Engineer: The target is a KEOPS complex subunit from Methanothermobacter, possibly just one domain of it: MNPELQPQNRQKKMMISITIKAEYESREEAEIMKRALEPDNASFVESEIQGSEVRFTTEADSIGTALNTADDLIFSEMVVEKMMKPCDTD

The starting binder is a nanobody, numbered sequentially rather than by an antibody scheme: QLQLQESGPGLVKPSETLSLTCTVSGGSVSDNTALWGWIRQPPGKGLEWIGHILDKRFKLYEPSLENRVTISVDTSKNQFSLKLSSVTAADTAVYYCARRELFSPFEHRGQGTLVTVSS

Modelled complex:
Amino acid sequence: MNPELQPQNRQKKMMISITIKAEYESREEAEIMKRALEPDNASFVESEIQGSEVRFTTEADSIGTALNTADDLIFSEMVVEKMMKPCDTD
Amino acid sequence: QLQLQESGPGLVKPSETLSLTCTVSGGSVSDNTALWGWIRQPPGKGLEWIGHILDKRFKLYEPSLENRVTISVDTSKNQFSLKLSSVTAADTAVYYCARRELFSPFEHRGQGTLVTVSS
């Protein structure tokens, strides 16, 4: 399909890609967090596990937009982490 | 007032490691709501994002630089740093350290420091 004819973002080689690496204590923790974040991820975020870290990749037509998506992801992770590890001891 | 100051060698030989330090005053690198990072501007080109770090746990790097870039934080000196390995002439640029808050379109940058990669 010709991208210039689609109603979506018509960007081709001007897309900026960034990778967010979130390090955890174990692969099991990383897997739990990756799965928990899947419902909150935008359509432009892909994720995979490498060792004990989750690697998120997002694309956008500008660095500012890409970093805004990264901000949403980081915030979602903080919310999920708090719910999965409530401060019941601290 | 928050101030960021870049320091490091202005000339680096090809294949060596570019190493810069950002000294923070008027704020703390331990602020877990802030992203500390680096941007650069090669001569005659636009700004290029290098990476950010937040809360020691999150590291965000430009994928094409990922295998060569390390951003580190030294809380005892209130500094963060950039190491870019295996440099070439393409890495010649003005390098800026920067602080950004989550969800803020605004960032604070240092004044920038020119690093030239040359024999």

Where do the two meet?

Analyst: The structures are predictions, and every change in binding is computed from them rather than measured. The nanobody's CDR2 pairs backbone to backbone with a target strand at Lys21 and Glu23, with framework residues alongside. CDR3 lies against a target helix at Asp71, Asp72, Ile74 and Phe75.

Engineer: What does Leu102→Met do in CDR3?

Analyst: The leucine rests on target Asp71 and Ile74. With methionine, predicted affinity is higher, and this candidate becomes the baseline. Met102 keeps both contacts and adds target Phe75, probably because its flexible, unbranched chain reaches farther. Binder Glu66 also gains a hydrogen bond to target Thr19.

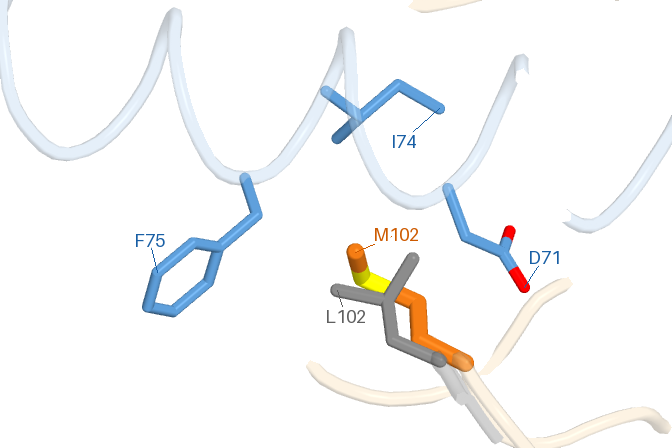
Leu102→Met, with the old side chain in gray, the new one in orange, and target Asp71, Ile74 and Phe75 in blue. Throughout, dashed lines are the polar contacts of just the one model drawn; the text goes by what most predictions agree on, which may be fewer bonds.

Engineer: Met102 now touches target Asp71, Ile74 and Phe75. What about Met102→Tyr?

Analyst: That is predicted to weaken binding, so methionine stays. Tyrosine still meets Asp71 and Phe75 but loses Ile74, suggesting that a rigid ring follows this helix surface less well.

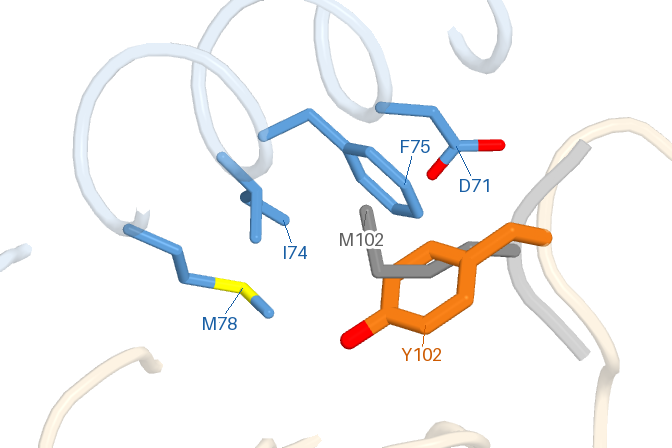
Met102→Tyr beside target Asp71, Ile74, Phe75 and Met78.

Engineer: And Arg100→Ser, in the same loop?

Analyst: The arginine forms a salt bridge with target Asp71 and leans on Leu67. The replacement is predicted to be highly deleterious and is not kept. Serine makes no lasting contact, and binder Trp49 loses target Ile63 and Leu67. The long, positive side chain likely helps seat the wider interface.

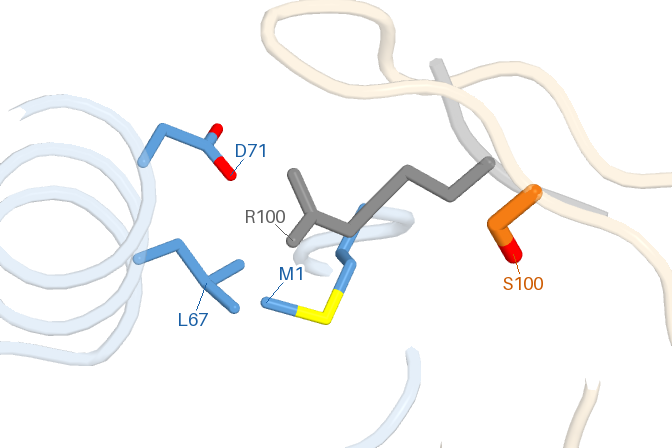
Arg100→Ser with target Met1, Leu67 and Asp71.

Engineer: How does Leu54→Val + Lys59→Thr fare in CDR2?

Analyst: Leu54 touches target Ile74 and Met78, while Lys59 shares a backbone hydrogen bond with target Lys21. The pair is predicted to be beneficial, and both enter the baseline. Thr59 preserves the backbone bond. Val54 keeps only Ile74, and neighboring binder Asp55 picks up Met78, though some contacts elsewhere disappear. The smaller valine may let the loop settle differently, but this candidate cannot separate the two replacements.

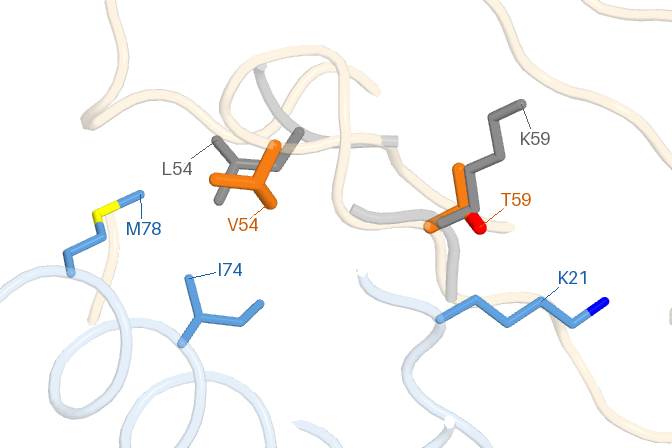
Leu54→Val + Lys59→Thr with target Lys21, Ile74 and Met78.

Engineer: What happens with Arg57→Glu + Phe103→Tyr?

Analyst: In CDR2, Arg57 bonds to the backbone of target Glu23 and forms salt bridges with Glu77 and Glu81. In CDR3, Phe103 lies against target Asp71, Asp72 and Phe75, its backbone hydrogen bonded to Asp71. Predicted affinity is far lower, and the baseline stands. No reliable bound arrangement emerges. Placing glutamate near two target glutamates plausibly causes repulsion, although the tyrosine may contribute too.

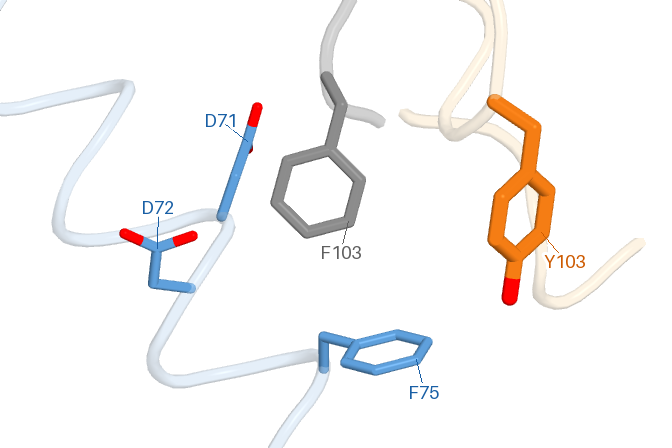
Phe103→Tyr, overlaid on the baseline pose, near target Asp71, Asp72 and Phe75.

Engineer: Starting from those same salt bridges and ring contacts, what about Arg57→Ile + Phe103→Arg?

Analyst: This pair is predicted to be severely damaging, so neither is carried forward. Both backbone bonds survive, and Arg103 touches target Phe75 and forms a salt bridge with Asp72. Ile57, however, cannot pair with the target's glutamates. The new salt bridge apparently fails to offset the loss of the old ones, the aromatic ring, or both.

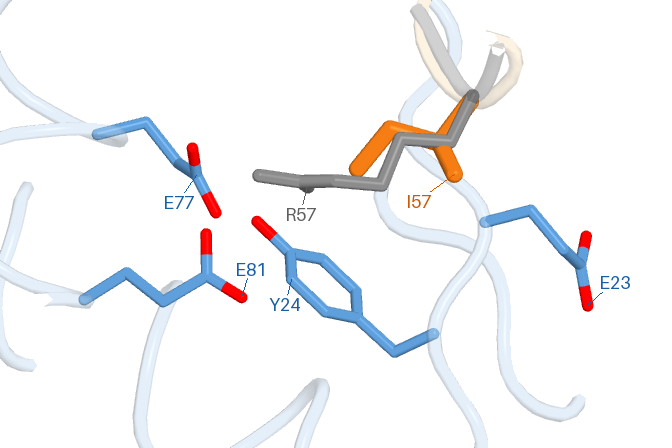
Arg57→Ile with target Glu23, Tyr24, Glu77 and Glu81.

Engineer: Over in CDR1, what does Asn32→Val do?

Analyst: The asparagine only grazes target Met78. The replacement is predicted to be neutral, and the baseline keeps Asn32. Valine makes the same marginal contact, so its hydrophobic surface probably has little to bury against.

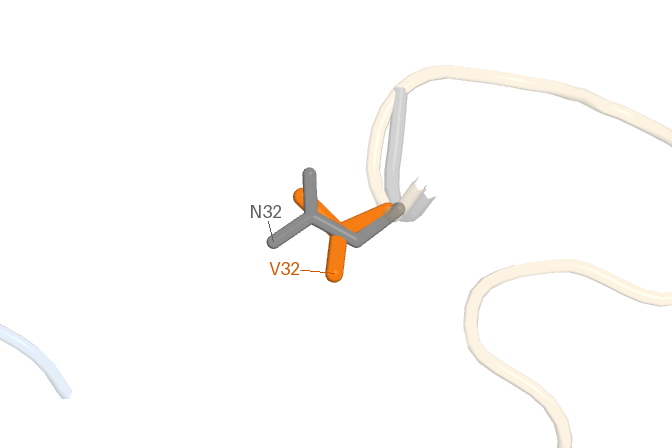
Asn32→Val, with no target residue near enough to be drawn.

Engineer: And Met102→Lys, where methionine covers target Asp71, Ile74 and Phe75?

Analyst: It is predicted to weaken binding sharply, and Met102 remains. Lysine merely brushes target Asp71, Ile74 and Met78, forming no salt bridge despite the nearby aspartate. Its shape resembles methionine's, but its charged tip likely prefers water to this largely hydrophobic patch.

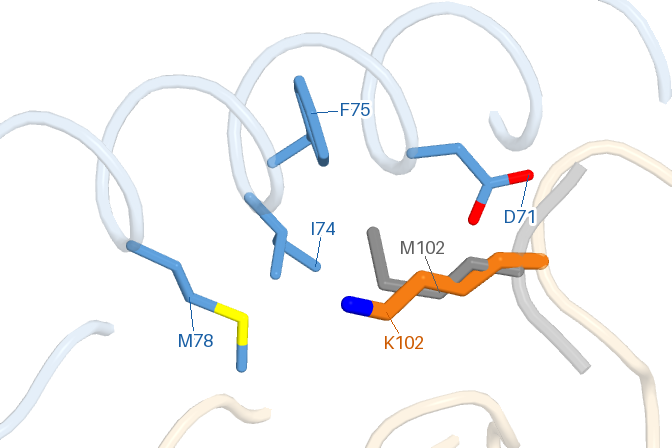
Met102→Lys beside target Asp71, Ile74, Phe75 and Met78.

Engineer: What about Phe58→Lys in CDR2?

Analyst: Phe58 spans the target's strand and helix, touching Ala22, Ile74 and Glu77. With lysine, predicted affinity is much lower, so the candidate is set aside. Its placement is too uncertain to describe contacts. A thin, charged chain presumably cannot fill the space the ring occupies, even with Glu77 close by.

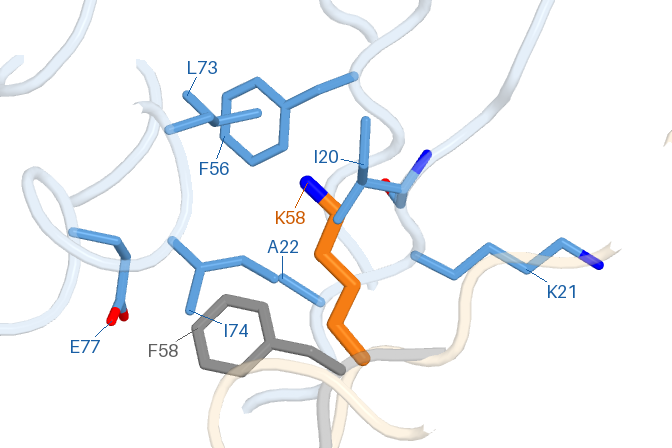
Phe58→Lys, overlaid on the baseline pose, among target residues including Ile20, Ala22, Ile74 and Glu77.

Engineer: Nearby, binder Leu60 rests on target Ile20. How does Leu60→Trp compare?

Analyst: It is predicted to be strongly deleterious, and leucine stays. Tryptophan touches target Ile18, Ile20, Leu67, Ala70 and Ile74, so the contacts alone do not explain the result. One possibility is that its bulk crowds the gap between strand and helix.

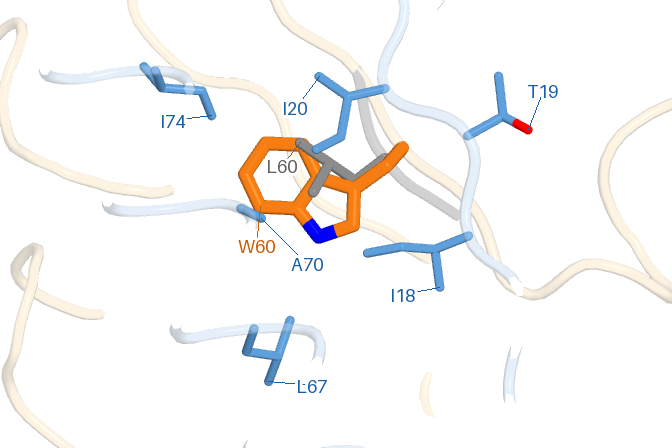
Leu60→Trp with target Ile18, Thr19, Ile20, Leu67, Ala70 and Ile74.

Engineer: Binder Val54 touches target Ile74. What does the reversal Val54→Leu do, with Thr59 left in place?

Analyst: Predicted affinity is lower, so valine is retained. Leucine regains target Met78, while binder Asp55 loses it. This isolates a benefit from valine, perhaps because a shorter side chain lets its neighbor approach the helix.

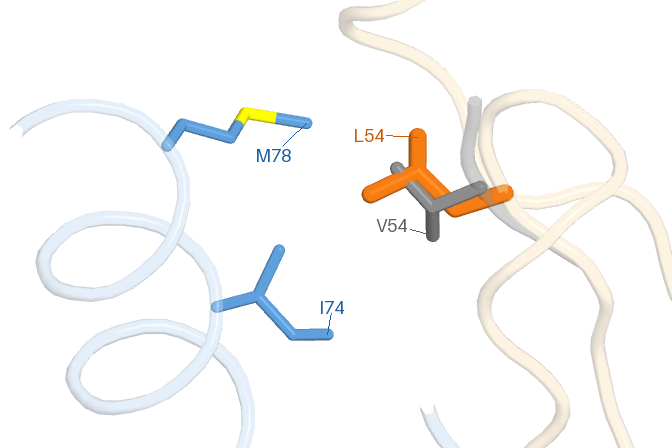
Val54→Leu beside target Ile74 and Met78.

Engineer: What about Arg57→Gly on its own?

Analyst: The arginine holds target Glu23 through the backbone and Glu77 and Glu81 through charge. Glycine is predicted to weaken binding greatly, leaving the baseline unchanged. The candidate has no dependable pose. Glycine cannot make salt bridges, and its flexibility may also loosen the strand pairing.

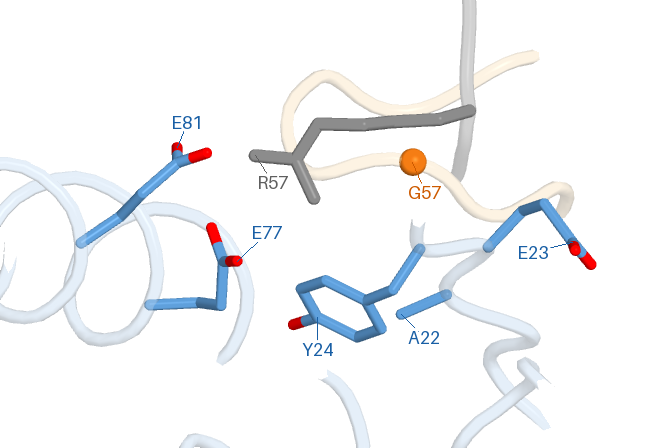
Arg57→Gly, overlaid on the baseline pose, near target Ala22, Glu23, Tyr24, Glu77 and Glu81.

Engineer: And Phe103→Ile, where the ring lies on target Asp71, Asp72 and Phe75?

Analyst: That replacement is predicted to be very damaging and is dropped. Isoleucine keeps only Phe75, and the backbone bond to Asp71 goes as well. Hydrophobicity alone seems insufficient, and the broad ring may help position the loop against the helix.

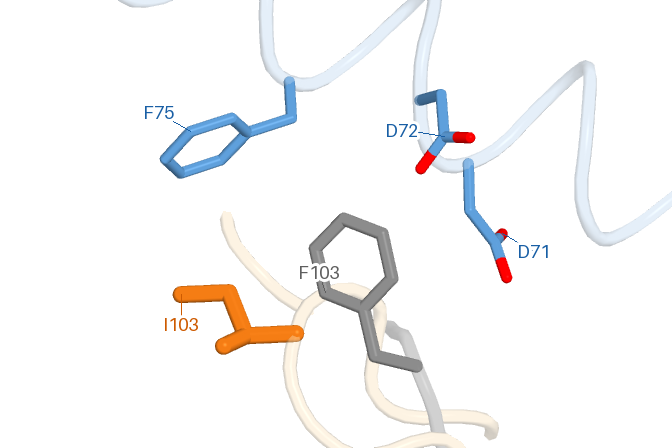
Phe103→Ile with target Asp71, Asp72 and Phe75.

Engineer: How does Asn32→Ser + Arg57→Ile come out?

Analyst: Asn32 skims target Met78, and Arg57 engages target Glu23, Glu77 and Glu81. Predicted affinity is far lower with the pair, so the baseline holds. Ser32 remains peripheral, while Ile57 keeps the backbone bond without the salt bridges. The lost charge is the likelier cause, since every candidate lacking Arg57 fares poorly, though serine's effect is not isolated.

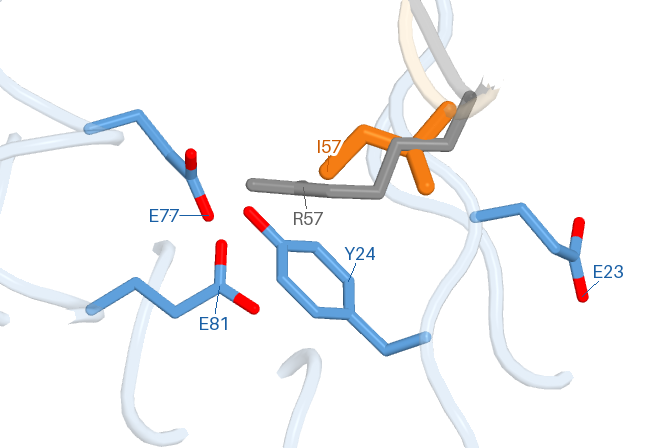
Arg57→Ile near target Glu23, Tyr24, Glu77 and Glu81.

Engineer: What does Phe58→His do?

Analyst: The phenylalanine sits against target Ala22, Ile74 and Glu77. Histidine is predicted to weaken binding substantially, so Phe58 stays. The complex is too poorly defined to assign new contacts. Histidine is aromatic, but its smaller, more polar ring is probably a poor match for this mostly nonpolar space.

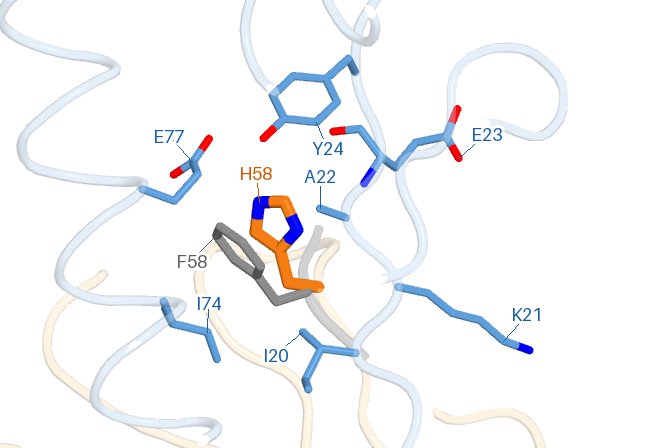
Phe58→His, overlaid on the baseline pose, among target residues including Ile20, Ala22, Ile74 and Glu77.

Engineer: What if two starting residues return, with Thr59→Lys + Met102→Leu?

Analyst: Thr59 bonds to the backbone of target Lys21, and Met102 touches target Asp71, Ile74 and Phe75. The combination is predicted to be deleterious and is not adopted. Lys59 keeps the backbone bond, but Leu102 misses Phe75, and binder Asp55 loses target Met78. That fits the earlier preference for methionine, while leaving threonine's own contribution unresolved.

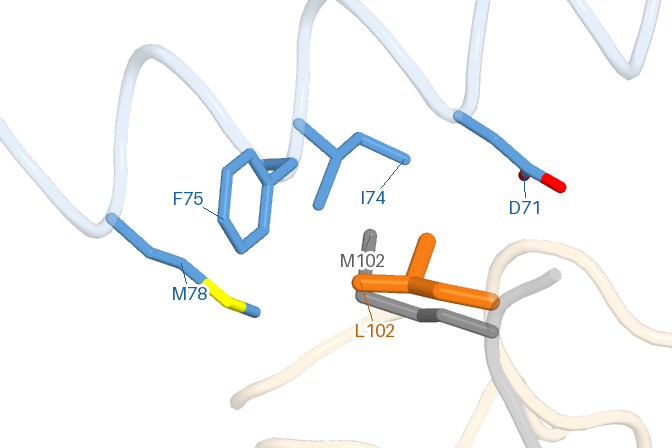
Met102→Leu beside target Asp71, Ile74, Phe75 and Met78.

Engineer: And Leu35→Tyr in CDR1?

Analyst: The leucine scarcely reaches target Asp71. Tyrosine is predicted to be advantageous and joins the baseline. It lies against target Leu67, Ala70 and Asp71, hydrogen bonding to both the backbone and the side chain of Asp71. Binder Asn32 also settles onto target Met78 and binder Arg100 onto Leu67, while binder Trp49 and Phe103 give up Leu67 and Asp72, respectively. The longer side chain likely fills a gap and brings a hydroxyl within reach of the aspartate.

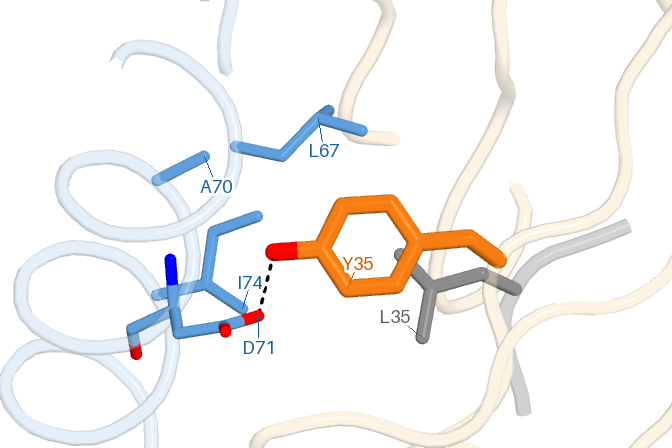
Leu35→Tyr with target Leu67, Ala70, Asp71 and Ile74.

Engineer: Which design ranks best overall?

Analyst: The one carrying Leu35→Tyr + Leu54→Val + Lys59→Thr + Leu102→Met. Its predicted affinity is far higher than the starting nanobody's, and its interface is modelled with confidence. Its sequence is: QLQLQESGPGLVKPSETLSLTCTVSGGSVSDNTAYWGWIRQPPGKGLEWIGHIVDKRFTLYEPSLENRVTISVDTSKNQFSLKLSSVTAADTAVYYCARREMFSPFEHRGQGTLVTVSS

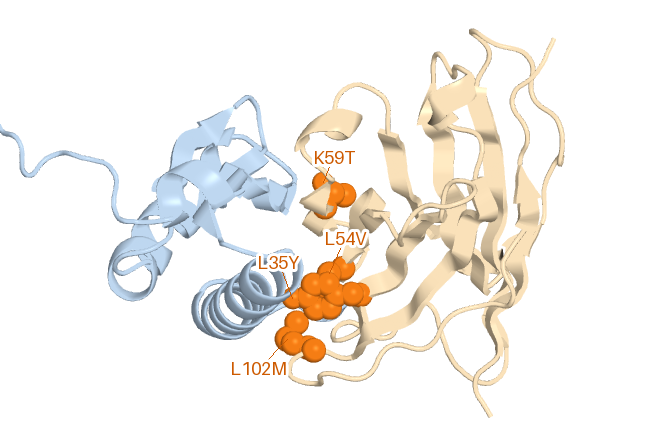
The whole final complex, with the target in pale blue, the binder in pale orange, and the side chains that differ from the start as orange spheres.

Engineer: What does this target want from a binder?

Analyst: The predictions favor a CDR2 that pairs with the target strand, with positive charges facing the acidic helix: binder Arg57 toward target Glu77 and Glu81, and binder Arg100 toward Asp71. They also favor well-fitted nonpolar side chains, with binder Phe58 between strand and helix, Phe103 against target Phe75, and flexible Met102 across target Ile74 and Phe75. Binder Tyr35 adds packing and hydrogen bonds at target Asp71, while Val54 and Leu60 do better than the larger residues tried there. Binder position 32 tolerates valine, and position 59 makes its contact through the backbone.

They disfavor removing either arginine, putting a polar side chain at binder position 58, trading the ring at 103 for isoleucine, and placing lysine or tyrosine at 102. Extra bulk also calls for caution: tryptophan at binder position 60 touches more of the target, yet its predicted affinity is far lower.